The site on this S-adenosyl-L-methionine methyltransferase posed a problem of mixed chemistry. Arginines and acidic side chains lay close together, interspersed with small hydrophobic patches and exposed loop backbone, so a binder had to complement both charge and shape over short distances.

The target sequence was: MITRLDLFIDRMVSQRACLDYAIAETAGMSGPVFELGLGNGRTYHHMKHNINGRDIYVFERAVASHPDSTPPEELTILGDVRETLPAAVERFGATASLIHADLGGHNRAKNDAFARLVSPLIEPLLAVGGMMVSSDRMYFDSLREMPLPPDAVEGRCFIYRRDA

The starting antibody Fv was: VH: QVQLVESGGGVVQPGRSLRLSCAASGFTVSDYNTHWVRQAPGKGLEWVALIKANGDNKYYADSVKGRFTISRDNSKNTVYLQVNTLRAEDTALYYCARTGYSPGGQYIYALAYWGQGTLVTVSS VL: QSVLTQPPSVSAAPGQMVTISCSGSSSIIEELDISWYQHLPGTAPKLLIYDNSKRPSGIPDRFSGSKSGTSVTLGITGLQTGDEADYYCGTPLLRKNPGVFGGGTKLTVL

Computed backbone of the complex, before any changes:
């Protein structure tokens, strides 16, 4: 018996488990963290309180998050990620230590199409050794898909790493 | 050559136990999720149990919880299903199955590789 | 009550096309990644489609998958007598569950 609450819990547990794993694996890196999509800001709040010494830049069209999850203006990159990600490549180069994306809505087919579109825009930002965590399957040319941590449910969250 | 070979099935009386084995070759069992799926005579497929790669998290269908135990022995490259307190409705062909990777290196969470099954018959 | 519902049978002539549905509530179907399996009697099940629409290596493109709000659909074109089998939709790994299958659909090629 699978309920809508069960599916929601699966996604939230998986997202937290994958973020915690990636935060730990990248803790020795100094490059910036990118949060692609803010929403209410639950994952931003989690990263803000579990990442030390790295700036977290938020990419969003409009900030409407909970007050505790609102990033400082200087760490907020407003606009369409199809435009702001190429601009970020010019600004930052391949320096990101951790990139998290939760850009999809309810429509899984539209999410997959968008993931295919943005994957090549995200890939150039990641530093060697950096990790990417996504709520949707991504389509990178050179990043390795990682096995998930034990508490994560396969298909609910995905992890990638740049090895070279 | 990925191969899964089930064994340990047989005819047993209700209330008895069996240990089913899934011997793997061509891959390391701890690198992939391993599943047990069964099919009772004249019925559809039923997901029974799962042991996850790394970390040994285990999941069971409600119909078998408390009676079945999945385990893995990495030194023997083998997954086991201990089937206890067997009932007539547990009569089935038991398959073990594994997840996979696409040619492009994406992880396939679905059951990409299957064994041929081992038959358990619970008769009174 | 089954999460995934399939018709018990479908039929079509050789060379024709058939579709097999796998349905549930729209909010649940939207969250699930559906796979399709072909099961010939006396053999192991075979993965045809994963992640709603993707084919593993070795599966011809006359097998296709698609997803809409309340259902996922397996399409088979150019039907062959060897396609006569049971077809199952399923979703792997759910929280506190190893996964679920639909009830299965028997395809008869007439």
């Amino acid at each position: 018996m699978i309920t809508r609450l069960d599916l929601f819990i699966d996604r939230m547990v998986s997202q937290r488990a994958c973020l915690d794993y990636a935060i730990a694996e990248t803790a020795g890196m100094s490059g910036p963290v990118f949060e692609l999509g803010l929403g209410n800001g639950r994952t931003y709040h989690h990263m803000k309180h579990n990442i030390n010494g790295r700036d977290i830049y938020v990419f969003e069209r409009a900030v409407a998050s909970h007050p505790d999850s609102t990033p400082p203006e200087e760490l907020t990159i407003l606009g369409d990620v199809r435009e702001t990600l190429p601009a970020a490549v010019e600004r930052f180069g391949a320096t990101a230590s951790l990139i998290h994306a939760d850009l999809g809505g309810h429509n899984r087919a539209k999410n997959d199409a968008f993931a295919r579109l943005v994957s090549p825009l995200i890939e150039p930002l990641l530093a060697v050794g950096g990790m990417m965590v996504s709520s949707d399957r991504m389509y990178f040319d050179s990043l390795r898909e990682m096995p998930l941590p034990p508490d994560a449910v396969e298909g609910r969250c995905f992890i990638y790493r740049r090895d070279a | 050559q990925v191969q899964l070979v089930e064994s340990g099935g047989g005819v047993v009386q209700p209330g008895r136990s069996l240990r089913l084995s899934c011997a793997a070759s061509g891959f390391t069992v701890s690198d992939y999720n391993t599943h047990w799926v069964r099919q009772a005579p004249g019925k559809g497929l039923e997901w029974v149990a799962l042991i996850k790669a790394n970390g040994d998290n285990k999941y069971y269908a409600d119909s078998v919880k408390g009676r079945f135990t999945i385990s893995r022995d990495n030194s023997k490259n083998t997954v086991y299903l201990q089937v206890n307190t067997l009932r007539a409705e547990d009569t089935a062909l038991y398959y073990c199955a594994r997840t996979g990777y696409s040619p492009g290196g994406q992880y396939i969470y679905a059951l990409a590789y299957w064994g041929q099954g081992t038959l358990v018959t619970v008769s009174s | 009550q089954s999460v995934l519902t399939q018709p018990p049978s479908v039929s079509a002539a050789p060379g024709q096309m058939v579709t097999i549905s796998c349905s549930g509530s729209s909010s649940i179907i939207e969250e699930l990644d559906i796979s399709w399996y072909q099961h010939l009697p006396g053999t192991a099940p075979k993965l045809l489609i994963y992640d709603n629409s993707k084919r593993p290596s070795g599966i011809p493109d006359r097998f296709s998958g698609s997803k809409s709000g309340t259902s996922v659909t397996l399409g088979i074109t150019g039907l062959q007598t060897g396609d006569e089998a049971d077809y199952y939709c399923g979703t792997p790994l759910l929280r506190k569950n190893p996964g679920v299958f639909g009830g299965g659909t028997k395809l008869t090629v007439l």

Residues are numbered sequentially along each chain, not by an antibody convention. All structures and binding effects described here were computed, and are plausible estimates rather than measurements.

At the start, the heavy chain engaged the target's stretch from Arg137 to Phe158, with heavy-chain Asn33 and Lys52 converging on target Glu154. The light chain covered the target's N-terminal segment, and light-chain Asp33 and Asp51 paired with target Arg108 and Arg137, respectively.

The first trial was light-chain Pro92Ile, at a CDR-L3 position with no stable target contact. The modelled interface improved, and this became the current lead. Isoleucine made no stable contact either, but light-chain Glu31 gained a salt bridge to target Arg156, and light-chain Leu32 settled against target Leu7 and Arg156. Removing proline's backbone constraint may have let the neighbouring loops fit better.

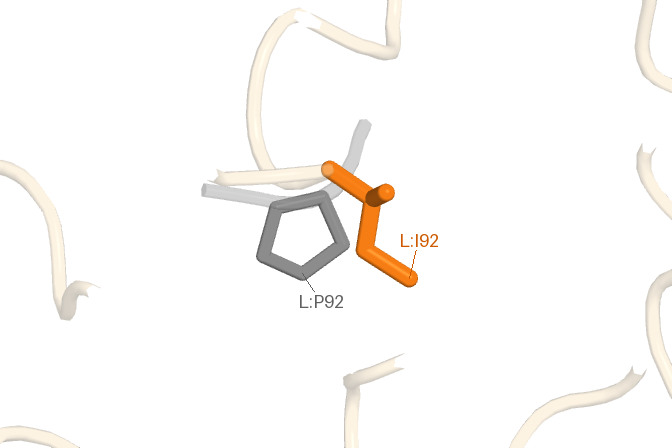
Light-chain Pro92Ile, with the old side chain in gray and the new in orange; target residues, blue in the close-ups, are too distant to be drawn here. In every panel, a dashed line is a polar contact in that particular model; the text counts only contacts that most of the models share.

Next came light-chain Leu93Pro, replacing a leucine that only grazed target residues Val153 to Arg156. The mutation was predicted to be neutral, and the lead was unchanged. Proline had no lasting contact. Heavy-chain Tyr109 lost interactions while light-chain Ile28 and heavy-chain Tyr107 gained packing, changes that perhaps cancelled out.

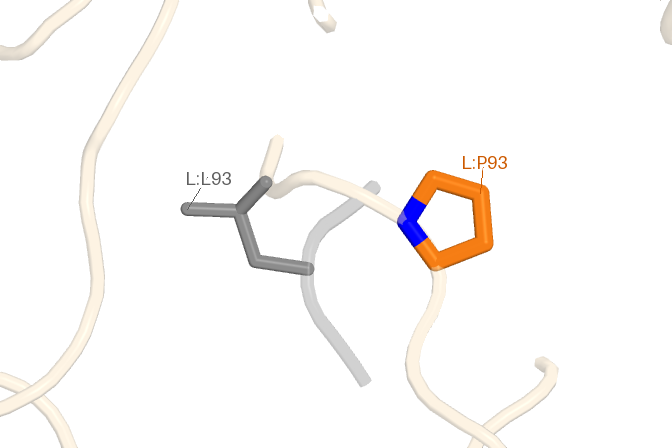
Light-chain Leu93Pro, with the old binder laid onto the new pose and no target residue near enough to draw.

The third trial combined heavy-chain Gly105Asn and Tyr107Trp with light-chain Ile28Arg and Arg95Met. On the target, the glycine had brushed Glu145, the tyrosine had packed against Glu145 and made backbone hydrogen bonds to it and Arg137, the isoleucine had touched Ile2, and the arginine had paired with Asp10. The variant was predicted to bind worse and was dropped. Asparagine and tryptophan added contacts around target Glu145, but methionine gave up the salt bridge and the new arginine sat beside target Arg4. These electrostatic costs may have outweighed the gains, although no mutation was isolated.

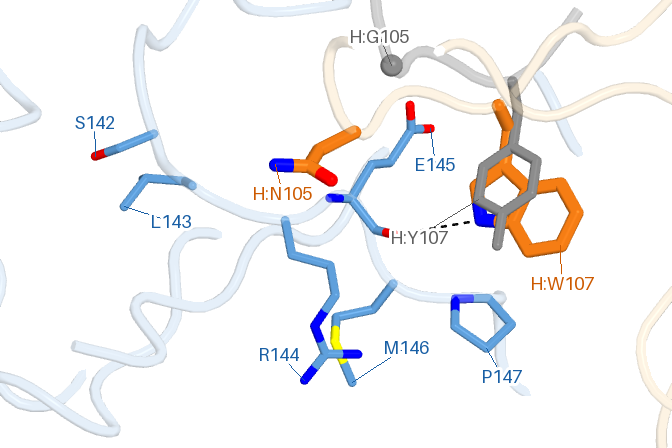
Heavy-chain Tyr107Trp and Gly105Asn beside target residues Ser142 to Pro147.

Light-chain Leu93Arg returned to the leucine at the edge of the target's Val153 to Arg156 loop. This was predicted to be strongly deleterious and was discarded. No reliable pose emerged. Since proline had been tolerated, the trouble was probably less the loss of leucine than the arrival of a long cation near target Arg156.

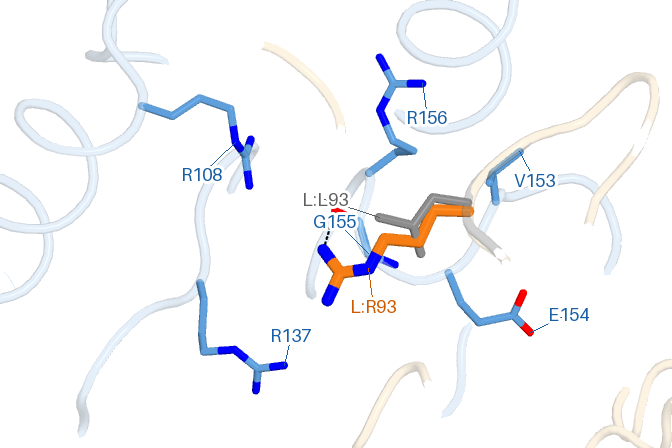
Light-chain Leu93Arg with target Arg108, Arg137 and Val153 to Arg156.

The fifth trial made light-chain Ser27Ala, Asp33Pro, Leu93Phe and Arg95Ser. The original residues had, in order, rested against target Arg4, paired with Arg108, skimmed the Glu154 loop and paired with Asp10. The result was a far poorer predicted binder and was not kept. The complex could not be modelled with confidence. Removing both charge pairs was a plausible cause, as was placing proline in CDR-L1.

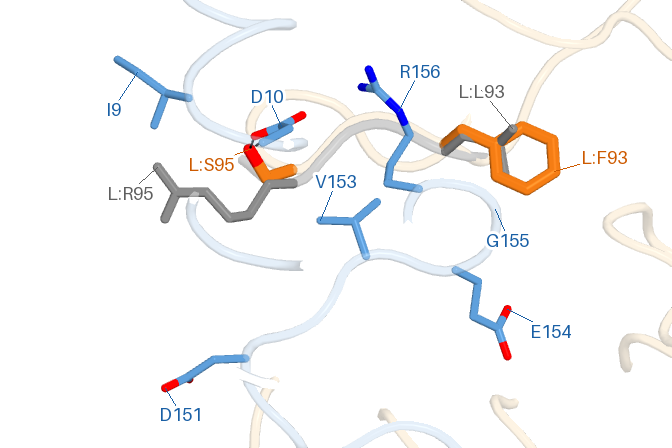
Light-chain Arg95Ser and Leu93Phe near target Asp10, Val153, Glu154 and Arg156.

Light-chain Ile28Val and Leu94Asp then altered residues that both packed against target Ile2. The modelled interface deteriorated sharply, so the lead stood. Valine made no stable contact, aspartate remained against Ile2, and the salt bridge from heavy-chain Lys52 to target Glu154 disappeared. A shortened side chain and a carboxylate probably suited this hydrophobic patch poorly, despite new polar contacts to target Arg4.

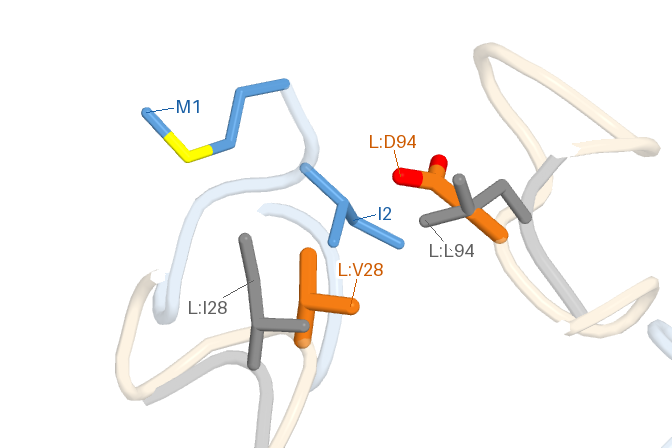
Light-chain Leu94Asp and Ile28Val near target Met1 and Ile2, with the old binder laid onto the new pose.

The seventh trial joined heavy-chain Ala53Gln, Thr99Asn and Tyr107Phe with light-chain Leu94Gly. The alanine and threonine had no stable target contacts, the tyrosine lay against target Glu145, and the leucine against target Ile2. Together they were expected to enhance affinity, and all entered the current lead. Phenylalanine kept the backbone hydrogen bonds and extended its packing to target Met146 and Pro147, while light-chain Ile28 gained target Thr3 and Arg4. The glutamine and glycine touched the target only lightly, and the asparagine had no stable contact. Broader ring packing may have helped, but credit could not be assigned. Evidently leucine was dispensable at light-chain position 94 in this setting.

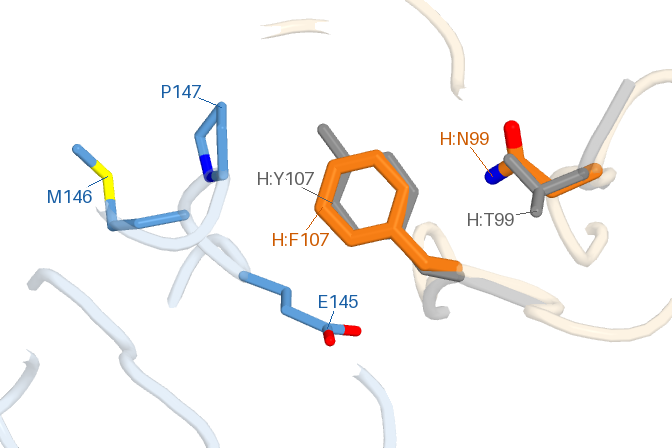
Heavy-chain Tyr107Phe and Thr99Asn with target Glu145, Met146 and Pro147.

On this lead, heavy-chain Asn54Leu and light-chain Lys96Ile were tried together. The asparagine had hydrogen-bonded to the backbone of target Leu148, and the lysine had formed a salt bridge with target Asp6. The pair was predicted to bind much worse and was set aside. Leucine packed along target Pro147 to Pro149, while isoleucine hardly reached Asp6. The added nonpolar contact apparently did not repay the lost polar interactions.

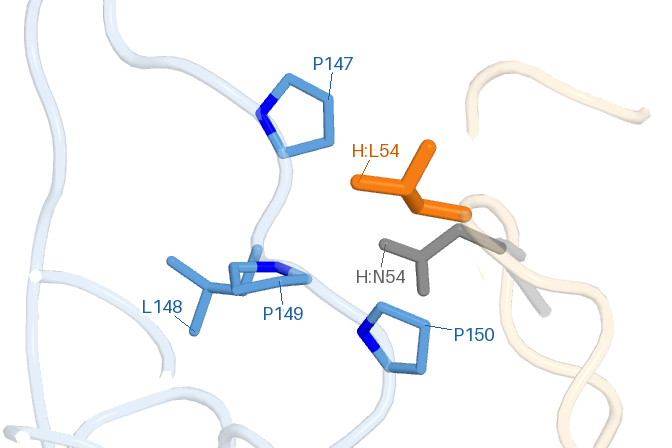
Heavy-chain Asn54Leu beside target Pro147, Leu148, Pro149 and Pro150.

Heavy-chain Lys52Arg changed the CDR-H2 lysine that paired with target Glu154 and hydrogen-bonded to the backbone of Pro150 and Ala152. It was expected to reduce affinity, and lysine was retained. Arginine preserved these interactions and also reached the backbone of target Pro149, although heavy-chain Gln106 lost a hydrogen bond to target Arg137. The local contacts did not explain the result; the broader guanidinium group may have shifted the fit.

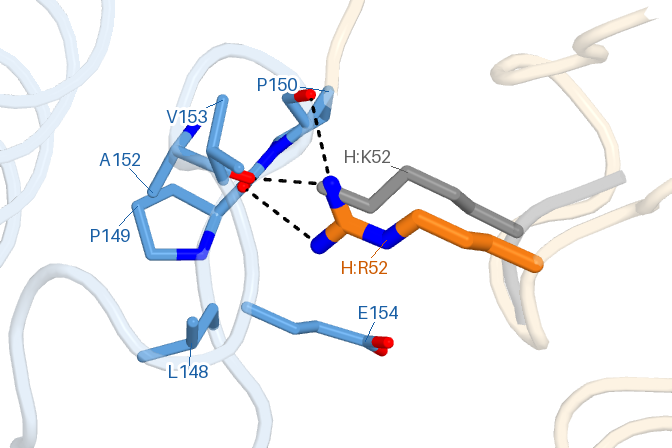
Heavy-chain Lys52Arg with target residues Leu148 to Pro150 and Ala152 to Glu154.

The tenth trial, light-chain Leu32Tyr, enlarged a CDR-L1 residue that lightly touched target Leu7, Arg108 and Arg156. It was predicted to be highly deleterious and went no further. Tyrosine packed against target Ile2 and Leu7, but light-chain Ile28 lost its hold on target Thr3, Arg4 and Leu7. The ring seemed to gain its contacts by displacing a useful neighbour.

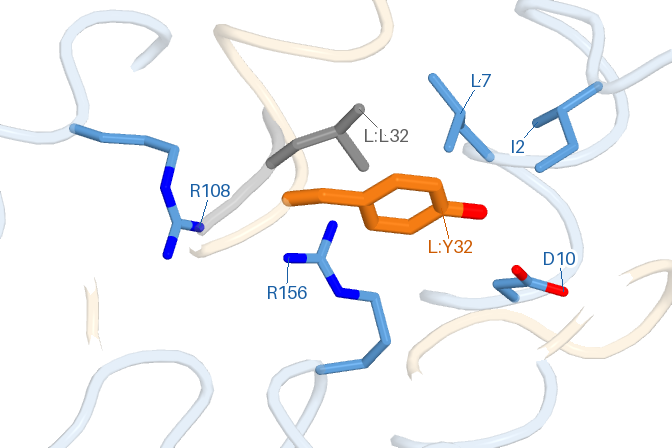
Light-chain Leu32Tyr among target Ile2, Leu7, Asp10, Arg108 and Arg156.

Light-chain Asp33Leu, Leu93Asp, Gly94Trp and Lys96His followed. In the current lead, the aspartate and lysine paired with target Arg108 and Asp6, the leucine touched target Ile2 and made a backbone hydrogen bond to Arg156, and the glycine grazed target Asp10 and Val153. This variant was a much poorer predicted binder and was abandoned. With no trustworthy pose, lost salt bridges and crowding by tryptophan remained likely but inseparable explanations.

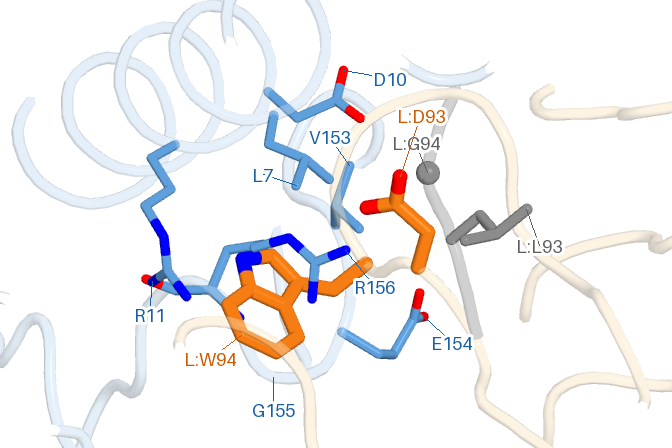
Light-chain Gly94Trp and Leu93Asp, laid onto the earlier design's pose, near target Leu7, Asp10, Arg11 and Val153 to Arg156.

The twelfth trial paired heavy-chain Asn54Ile with light-chain Asp33Glu, revisiting the partners of the target's Leu148 backbone and Arg108. The modelled interface deteriorated, leaving the lead in place. Glutamate kept its salt bridge and added one to target Arg137, whereas isoleucine traded the hydrogen bond for packing against target Pro147 and Pro150. As with leucine at this position, heavy-chain Lys52 lost its bond to the target's Pro150 backbone. The parallel suggested that asparagine mattered, without clearing the glutamate.

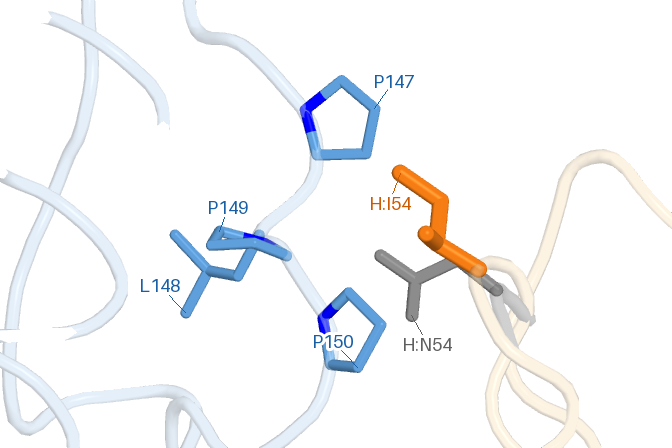
Heavy-chain Asn54Ile alongside target residues Pro147 to Pro150.

Heavy-chain Lys52Val again replaced the lysine that bound target Glu154 and the nearby backbone. It was expected to reduce affinity greatly and was rejected. No dependable pose was found. Valine could offer neither charge nor side-chain hydrogen bonds, and together with the arginine result this suggested that both the charge and the shape of lysine mattered.

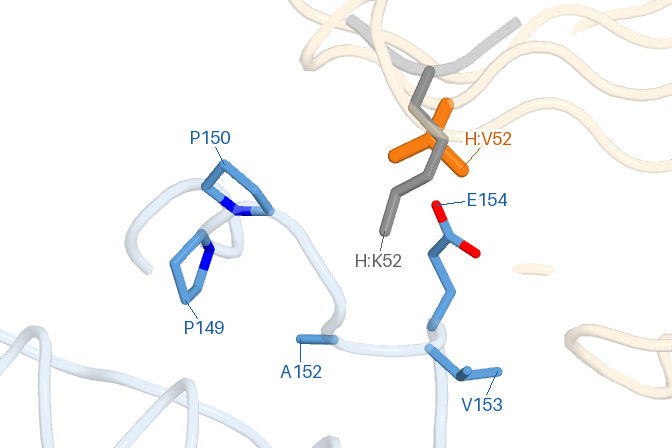
Heavy-chain Lys52Val with target Pro149, Pro150, Ala152, Val153 and Glu154.

Light-chain Ile28Leu and Asp33Thr came next. The isoleucine had packed against target Thr3, Arg4 and Leu7, and the aspartate had paired with target Arg108. The variant was predicted to bind worse, so neither mutation was kept. Leucine no longer touched Thr3, and threonine lost the salt bridge, merely brushing target Gly155. Either loss could have been responsible.

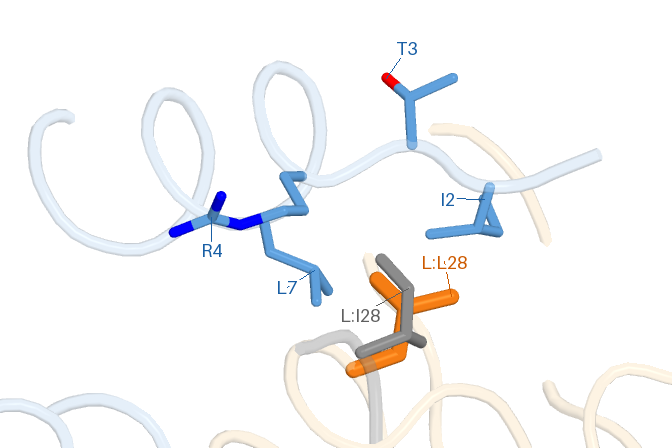
Light-chain Ile28Leu beside target Ile2, Thr3, Arg4 and Leu7.

The fifteenth trial combined heavy-chain Gly55Ser and Tyr101Ile. The glycine had only skimmed target Pro150, and the tyrosine had no stable target contact. The pair was predicted to be beneficial and was carried forward. Serine now packed against Pro150, while isoleucine stayed out of stable contact. Filling a small gap may have helped, though an indirect effect on CDR-H3 was also possible, and heavy-chain Tyr109 lost its hydrogen bond to target Glu145.

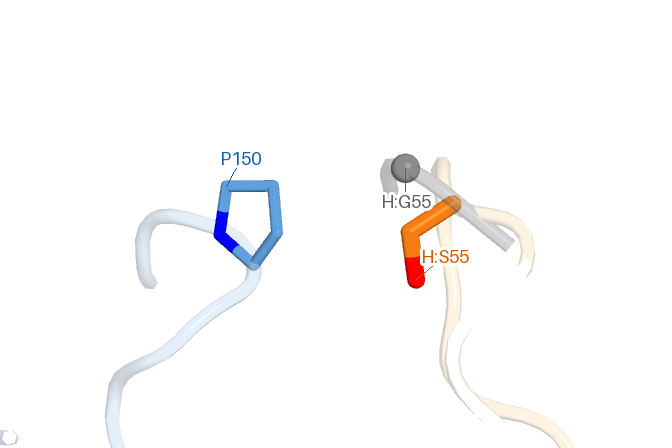
Heavy-chain Gly55Ser next to target Pro150.

This design was the best overall, a far better predicted binder than the start, with a confidently modelled interface. It carried light-chain Pro92Ile and Leu94Gly, and heavy-chain Ala53Gln, Gly55Ser, Thr99Asn, Tyr101Ile and Tyr107Phe.

Its sequence was: VH: QVQLVESGGGVVQPGRSLRLSCAASGFTVSDYNTHWVRQAPGKGLEWVALIKQNSDNKYYADSVKGRFTISRDNSKNTVYLQVNTLRAEDTALYYCARNGISPGGQFIYALAYWGQGTLVTVSS VL: QSVLTQPPSVSAAPGQMVTISCSGSSSIIEELDISWYQHLPGTAPKLLIYDNSKRPSGIPDRFSGSKSGTSVTLGITGLQTGDEADYYCGTILGRKNPGVFGGGTKLTVL

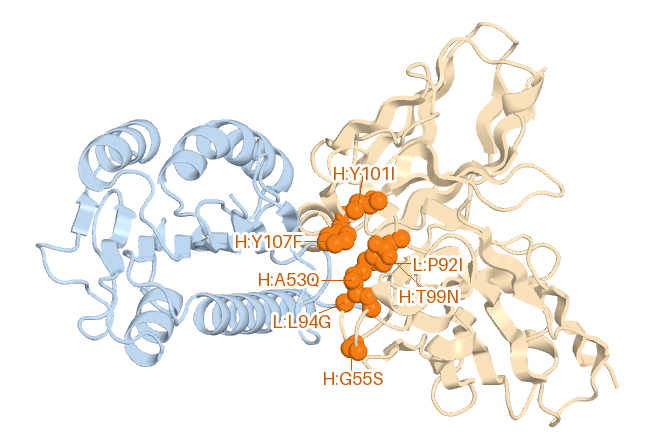
The whole final complex, with the target in pale blue, the binder in pale orange and side chains differing from the start as orange spheres.

For this target, the predictions favored a binder that kept its charge pairs. The clearest case was lysine at heavy-chain 52, facing target Glu154 with heavy-chain Asn33 alongside. Aspartates at light-chain 33 and 51 met target Arg108 and Arg137, and light-chain Lys96 met target Asp6, although none of these was tested alone. Every variant that replaced light-chain Arg95 or heavy-chain Asn54 also fared worse, always in combination with other mutations.

Around these polar positions, the predictions favored closely sized side chains: isoleucine at light-chain 28 against the target's N-terminal residues, phenylalanine at heavy-chain 107 along target Glu145 to Pro147, and serine at heavy-chain 55 against target Pro150. Behind the contact surface, they preferred isoleucine to proline at light-chain 92. They disfavored new cations beside the target's arginines, a bulky ring at light-chain 32, a carboxylate against target Ile2, and exchanging salt bridges or hydrogen bonds for nonpolar contact alone.